A tryptophan lay near the middle of the binding site, with other aromatic side chains on one side and an acidic strand and loop on the other. It belonged to the target, an ankyrin repeat domain-containing protein from Gammaproteobacteria.

Target sequence: MTEEFRLLIERGDVEGIRSALAREPVLANRTIRWFLNQENESDPLHFVSDCVGHGWLTNGNEGAIAEALLAHGAAIEGAGDRESPLIASASLSAETVSKVLVEAGAELEATSIFGARALHWAAWVGTPSTVELLVAHNADIEARCSEFGASPLFWAVHGYGPDGPTPKKDQVGVVRVLIGAGASVDTMNKHGLSALELSKHCQNGDMYELLRQSCA

The binder was a nanobody (VHH), numbered here sequentially along its chain.

Starting sequence: QVQLVESGGGLVQAGDSLRVSCAGSGFTVFILETGWFRQAPGKEREFVASIDMFGSIDYADSVRGRFTISRDNAESMMYLQMNSLKPEDTAVYYCAAKILNPSVRRPGGDYDYWGQGTQVTVSS

Folding the sequences together gives this model.
């Protein structure tokens, strides 16, 4: 049953998932319906990250579950009519899922809401290991989202600021990775605002000093 | 569970000010974009104001200069300050939010969550 399979993912039951997939391989691509304030639908590979982001899956098995799904024929890009599994893992801080997907050949430049890519989302939420992984696999470090014209570096600085996610993770670490990879501090968004200029509005000045020093 | 609840509506006279608020709860993720919309009886819901992920604000021409949108993401609060109210501002006011929840994509800039609305009535 699709509902039983959903619960196996939520619980992080890797062996239960492998057994279900061996018995009924079509489950690897069967849409999962779930409710959070409204009815939602996810591909199974996407849903693993939904469970991490909503705090349902906490036992650390999400990477192994993603591997099991892929091994049993889960489409790495999902059905193609929804957010990709990689964008889900990047935006929901499911770092081991991101690693599994990138190493399995997921499309790095697929876009989501705002025209943002996995690198924008990983930068915003502050996961340097995921950012390093994407950069090492040649993600476009200067890609600009379509809605705001903003680079991944801009997204990291915004994520550090007062309007970014809370609690903070490590947006400073992300900025160091991106600068070390050659990211421009001067690229302007559609409103003429650069990551350097945005950092002047951070509450303690640490981000501004980091970016300013990279100019010298 | 994600919920948006408006408050602060009421009956006022033309020229008065009123602030409506929208409280978000049940978030495991953040509000990325906030919009205020309104619907007068017999009319379609219309855009009033929005503030995007990076703090860029847009207003409908009919309210520009009179209304101010703001937010407090740390407290999951959204606000619409309405000054110099006119009878044509009479409507049910709805807040809407896009949150960090990539499990469902809505084309055309659709908002993920909507409040039930708060009535604002401006007498002449």
């Amino acid at each position: 049953m699709t509902e039983e399979f959903r619960l196996l993912i939520e619980r992080g039951d890797v062996e239960g998932i492998r057994s279900a997939l061996a018995r009924e391989p079509v489950l690897a691509n069967r849409t999962i319906r779930w409710f959070l304030n409204q009815e939602n639908e996810s591909d199974p590979l996407h849903f693993v990250s939904d469970c991490v982001g909503h705090g349902w899956l906490t036992n650390g098995n999400e990477g192994a579950i993603a591997e099991a799904l892929l091994a049993h024929g889960a489409a790495i890009e999902g059905a193609g009519d929804r957010e990709s599994p990689l964008i889900a893992s990047a935006s929901l801080s499911a770092e081991t899922v991101s690693k599994v997907l990138v190493e399995a050949g997921a499309e790095l430049e697929a876009t989501s809401i705002f025209g943002a890519r996995a690198l924008h989302w990983a930068a915003w939420v502050g996961t340097p290991s995921t950012v390093e992984l994407l950069v090492a696999h040649n993600a476009d470090i200067e890609a600009r989202c379509s809605e705001f014209g903003a680079s991944p570096l801009f997204w990291a600085v915004h994520g550090y600021g007062p309007d970014g996610p809370t609690p903070k993770k490590d947006q400073v670490g992300v900025v160091r990775v991106l600068i070390g990879a050659g990211a421009s501090v001067d690229t302007m968004n559609k409103h003429g605002l650069s990551a350097l200029e945005l950092s002047k509005h951070c509450q303690n000045g640490d981000m501004y000093e980091l970016l300013r020093q990279s100019c010298a | 569970q994600v919920q948006l609840v408006e408050s602060g509506g009421g009956l006022v006279q033309a020229g008065d000010s009123l602030r409506v608020s929208c409280a978000g709860s049940g978030f495991t993720v953040f509000i990325l974009e906030t919009g205020w919309f309104r619907q007068a009886p017999g009319k379609e819901r219309e855009f009033v104001a929005s503030i995007d992920m990076f703090g860029s604000i847009d207003y409908a021409d009919s309210v520009r200069g009179r209304f101010t949108i703001s937010r407090d993401n740390a407290e999951s609060m959204m606000y619409l300050q309405m000054n110099s109210l006119k009878p044509e501002d009479t409507a049910v006011y709805y807040c809407a939010a896009k949150i960090l929840n990539p499990s469902v994509r809505r084309p055309g800039g659709d908002y993920d969550y909507w409040g039930q609305g708060t009535q604002v009535t401006v007498s002449s």

All structures and outcomes were computed, and none was confirmed by experiment. Each step applied edits to the incumbent, the best design up to that point.

Step 1 was T28->S + V29->I + F54->Y. In CDR1, T28 had rested on target H54 and V29 had grazed target L92, while F54 in CDR2 lay against the target's F148, F154, W155 and H158. Predicted affinity was lower, so the starting design stayed. No reliable pose emerged to explain why.

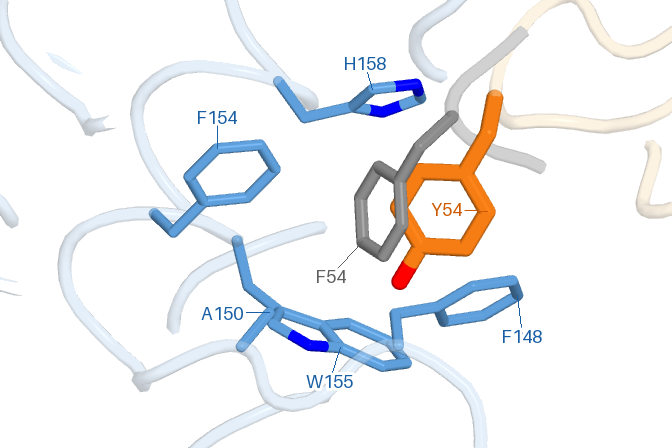
F54->Y is shown with the old side chain gray, the new one orange, and target residues including F148, W155 and H158 blue. The close-ups each come from a single predicted structure, whose polar contacts are dashed; the text goes by what most predictions agree on, which may be fewer bonds.

Step 2 made D52->N + N101->L + V104->I. D52 in CDR2 had leaned on target F148. In CDR3, N101 had skimmed the target's W34, N40, D50 and H54, and V104 had met its N40. Predicted affinity came out higher, and all three edits were kept. N52 retained its contact, L101 and I104 reached the target only faintly, and binder L32 gained target I113. These contacts did not clearly explain the gain.

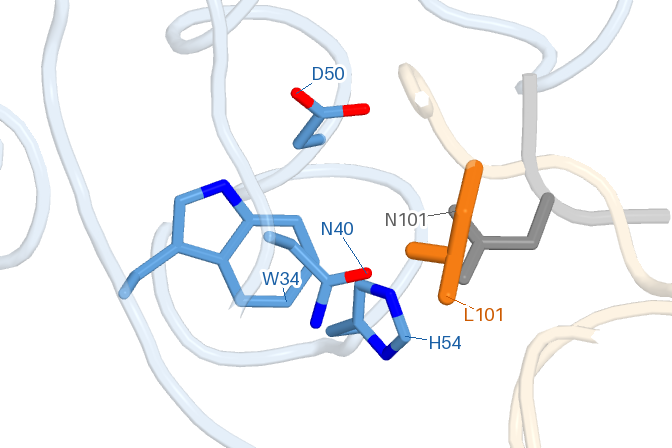
N101->L is shown near target W34, N40, D50 and H54.

Step 3 combined F30->P + P102->L + S103->G. F30 in CDR1 had covered target W124, V125 and P165. In CDR3, P102 now lacked a stable partner, and S103 only brushed target N40 and R82. With much higher predicted affinity, this became the incumbent. P30 kept target W124 and P165. L102 nestled among the target's E83, I87, I113 and W121, and the backbones of L102 and G103 hydrogen-bonded to target H46 and E83, respectively. Leucine probably filled a largely nonpolar pocket while glycine let the loop settle, though no edit was tested alone.

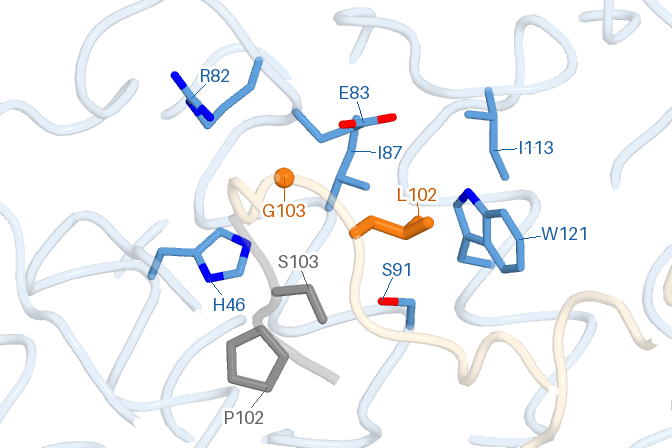
P102->L + S103->G is shown by target H46, E83, I87 and W121, with the old binder laid onto the new pose.

Step 4, D112->L, changed a CDR3 residue whose backbone bonded to target N37. Predicted affinity was far lower, and the edit was dropped. Leucine kept that bond and added contact with target L36 and Q38, but binder L102 lost target I87. Aspartate may have supported the loop's shape in a way that extra contact could not replace.

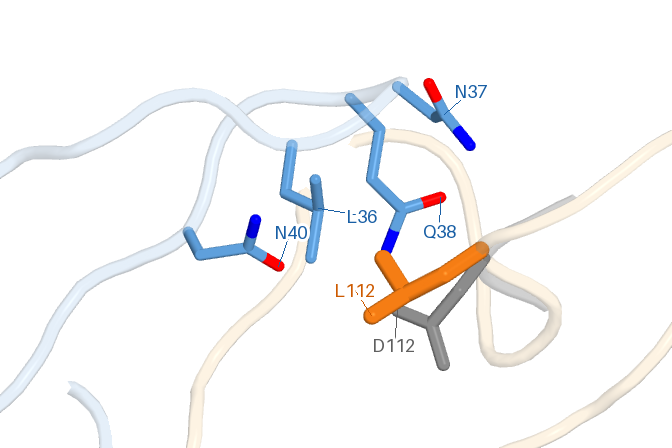
D112->L is shown beside target L36, N37 and Q38.

Step 5 tried N52->F + L100->W + I104->L. N52 had grazed target F114. In CDR3, L100 had sat on target S91, W121 and W124, and I104 on target W34 and N40. The incumbent stood, as predicted affinity was much lower. F52 found no lasting partner, W100 hydrogen-bonded to target S91, and L104 moved to target E41. The pose shifted and binder L102 lost target E83, perhaps through crowding by the bulky tryptophan.

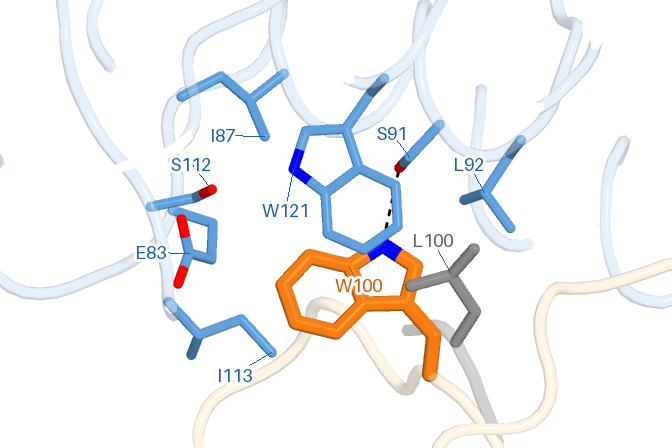
L100->W is shown among target E83, S91, I113 and W121.

Step 6, P107->L, replaced a CDR3 proline that had scarcely reached target E39 and E41. Predicted affinity was higher, and the edit was carried forward. Leucine lay against both glutamates and formed a backbone-to-backbone hydrogen bond with target E39, while binder R105 gained a salt bridge to target D81. Proline lacks a backbone NH, so leucine plausibly allowed pairing with the target strand and steadied it with its side chain.

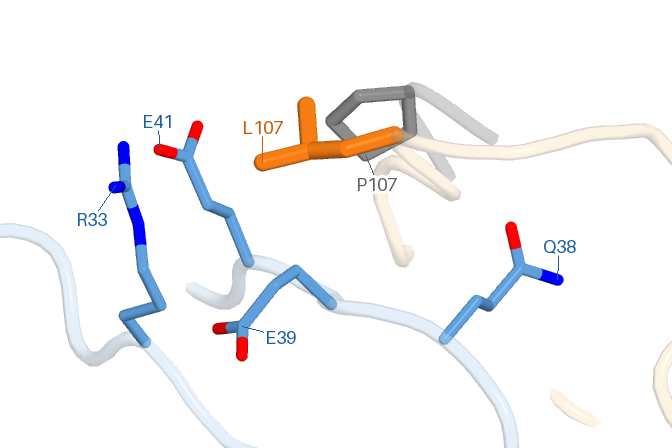
P107->L is shown against target E39 and E41.

Step 7 introduced L102->W + I104->V + G108->Y, all in CDR3. L102 had occupied the target's E83, I87 and W121 pocket, I104 had touched its W34 and N40, and the G108 backbone had bonded to its Q38. Much lower predicted affinity ruled the set out. W102 made broad contact, including a hydrogen bond to target S91, but V104 and Y108 largely disengaged. The large ring may have displaced the surrounding loop, although the other edits could also have been responsible.

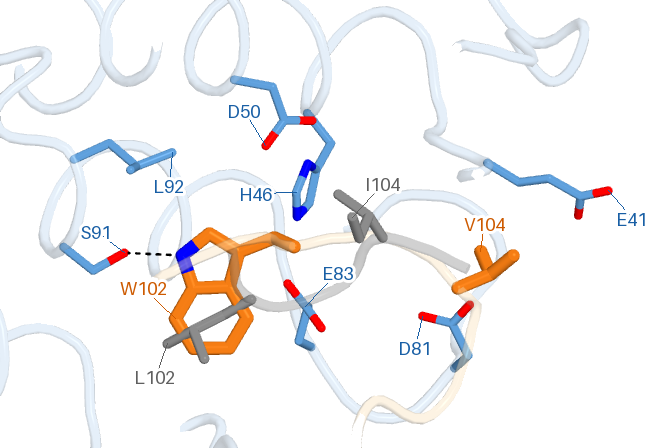
L102->W + I104->V is shown with target E41, H46, E83 and S91.

Step 8 made G108->S at the glycine bonded to target Q38. Predicted affinity was essentially unchanged, and glycine stayed. Serine preserved the backbone bond and leaned on the same glutamine, suggesting room for a small side chain.

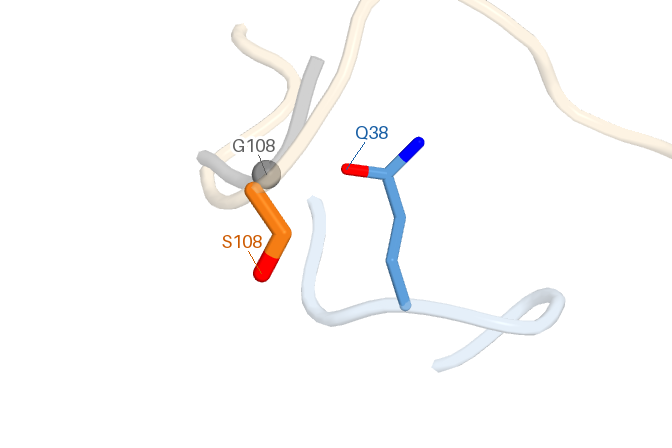
G108->S is shown next to target Q38.

Step 9, I104->T, altered the residue resting on target W34 and N40. Predicted affinity held level, so isoleucine remained. Threonine kept both contacts and added hydrogen bonds to target S42 and D50. These may merely have repaid the cost of removing water from its hydroxyl.

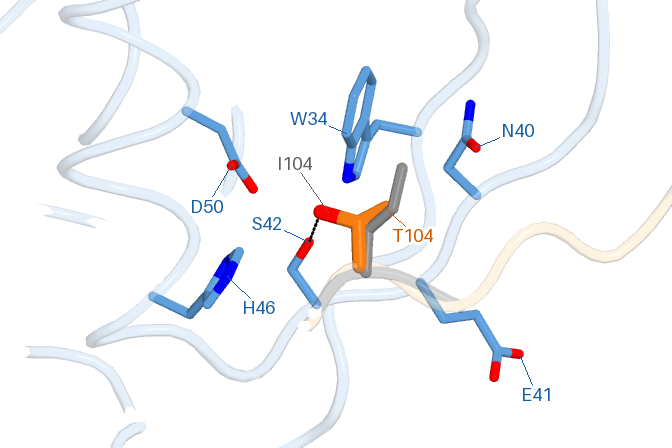
I104->T is shown with target W34, N40, S42 and D50.

Step 10, L32->G, removed a CDR1 side chain that had touched target F114. The result was similar predicted affinity, and the incumbent was retained. Glycine made no stable contact, which implied that this leucine contributed little.

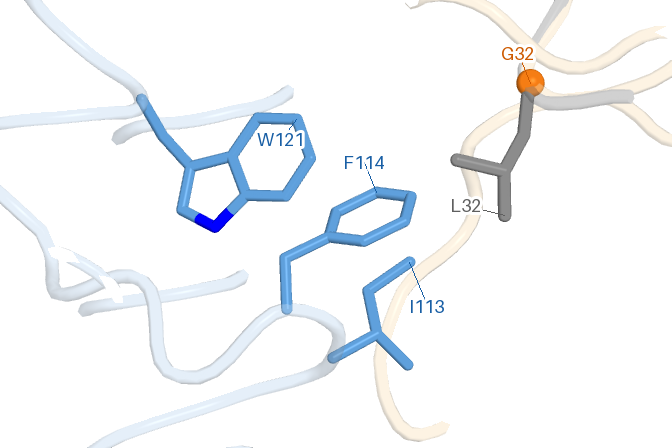
L32->G is shown near target I113, F114 and W121.

Step 11 joined F54->L + R105->Y + L107->D. F54 had met target F148, W155 and H158. R105 had formed salt bridges with target E41 and D81, and the R105 and L107 backbones had paired with target E41 and E39. Predicted affinity was far lower, and nothing was kept. L54 held target F148 and W155, but Y105 and D107 let go and the pose moved. Lost strand pairing was a likely cause.

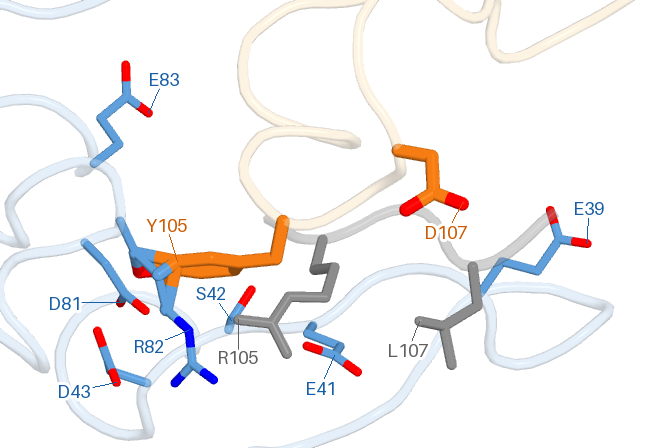
R105->Y + L107->D is shown by target E39, E41 and D81.

Step 12 was P30->L + L101->S + L107->Y. P30 had touched the target's W124 and P165, L101 its H54 and L92, and L107 its E39 and E41. The set was discarded for much lower predicted affinity. L30 kept only target W124, S101 just brushed target N40, and Y107 had no settled partner. Reduced nonpolar contact and an unpaired strand may both have contributed.

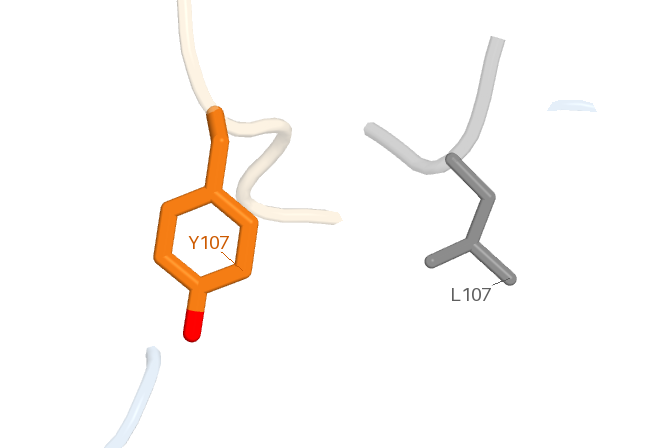
L107->Y is shown with the old binder laid onto the new pose and no target residue near enough to draw.

Step 13 applied G103->V + G109->S + D112->E to CDR3 residues whose backbones bonded to target E83, Q38 and N37, respectively. Predicted affinity ended much lower, leaving the incumbent in place. S109 and E112 kept their bonds, whereas V103 lost its bond and touched target N40. Branched valine may have distorted the turn, though losing D112 could also have mattered, as step 4 suggested.

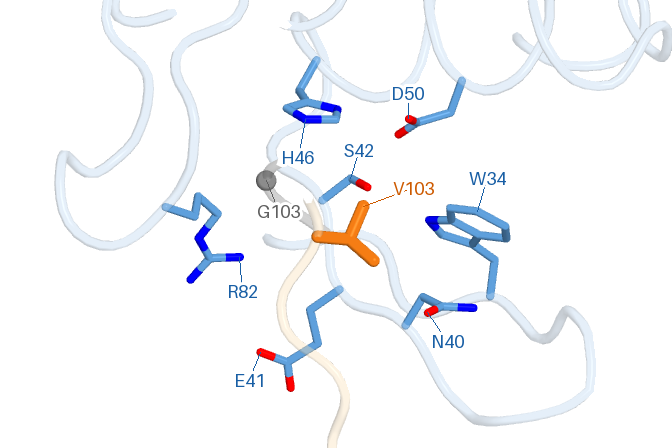
G103->V is shown near target W34, N40 and H46.

Step 14, R105->K, changed the arginine that bridged target E41 and D81 while sitting close to the target's similarly charged R82. Predicted affinity barely moved, and arginine stayed. Lysine kept only the backbone bond to target E41. The salt bridges apparently added little overall, perhaps because the nearby repulsion offset them.

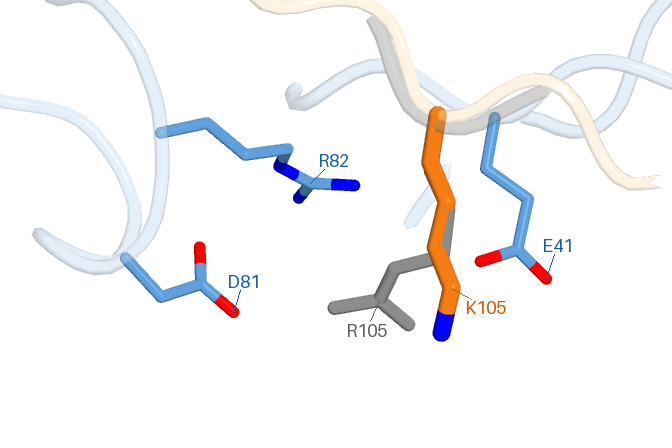
R105->K is shown with target E41, D81 and R82.

Step 15 tested L107->D alone, at the leucine lying along target E39 and E41. Predicted affinity was far lower, so leucine was retained. Aspartate lost both the side-chain contacts and the backbone bond, probably because the glutamates repelled it. This edit could by itself have accounted for the loss in step 11.

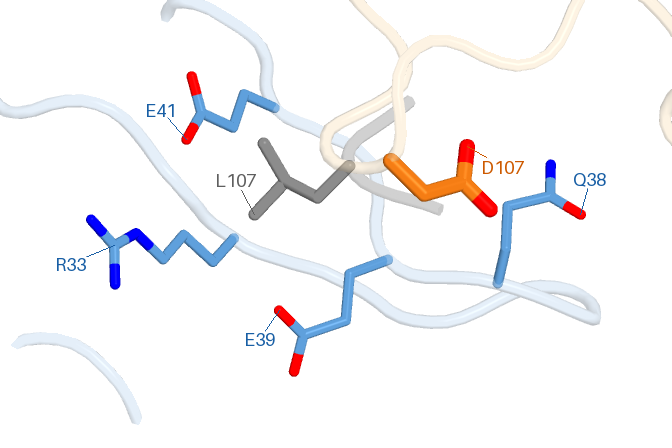
L107->D is shown beside target E39 and E41.

Step 16, F54->M, replaced the ring that met target F148, W155 and H158. Predicted affinity was about the same, and the edit was not adopted. Methionine reached the same residues, suggesting that nonpolar bulk sufficed without aromaticity.

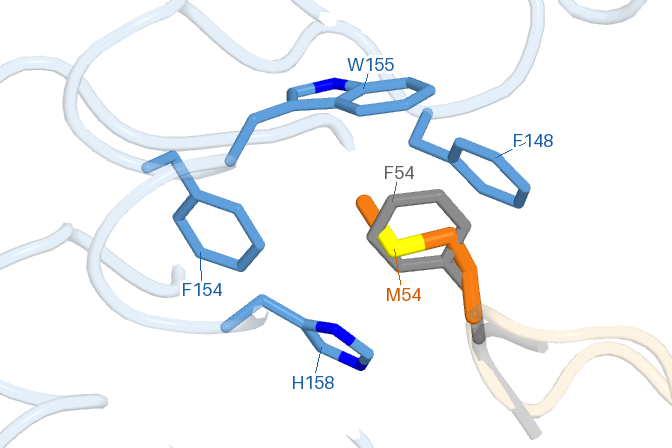
F54->M is shown among target F148, F154, W155 and H158.

The best design was the one reached in step 6, carrying F30->P + D52->N + N101->L + P102->L + S103->G + V104->I + P107->L. Its predicted affinity was much higher than the starting design's, and its interface was modelled with confidence.

Final sequence: QVQLVESGGGLVQAGDSLRVSCAGSGFTVPILETGWFRQAPGKEREFVASINMFGSIDYADSVRGRFTISRDNAESMMYLQMNSLKPEDTAVYYCAAKILLLGIRRLGGDYDYWGQGTQVTVSS

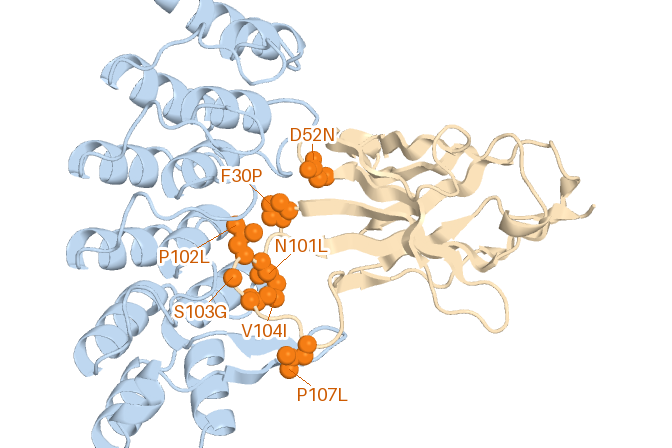
The whole final complex is shown with the target pale blue, the binder pale orange, and side chains that differ from the start as orange spheres.

Against this target, the predictions favored a CDR3 that combined medium-sized nonpolar side chains with backbone hydrogen bonds. Binder L100, L101 and L102 covered the surface around target W121, L92 and I87, with glycine at binder position 103 bonding to target E83. Binder positions 105 and 107 paired with the target strand at E41 and E39, and leucine was the best residue tried at 107. Aspartate was preferred at binder position 112. Outside CDR3, binder P30, M53 and F54 covered the target's aromatic patch around W124, F148 and W155.

In the binder, the predictions tolerated glycine at 32, methionine at 54, threonine at 104, lysine at 105 and serine at 108, each tried singly. They disfavored aspartate at 107 and leucine at 112. On the weaker evidence of combined edits, they also disfavored tryptophan at 100 or 102, valine at 103 and tyrosine at 107 or 108. Overall, they favored keeping the loop seated along the target over adding bulk to it.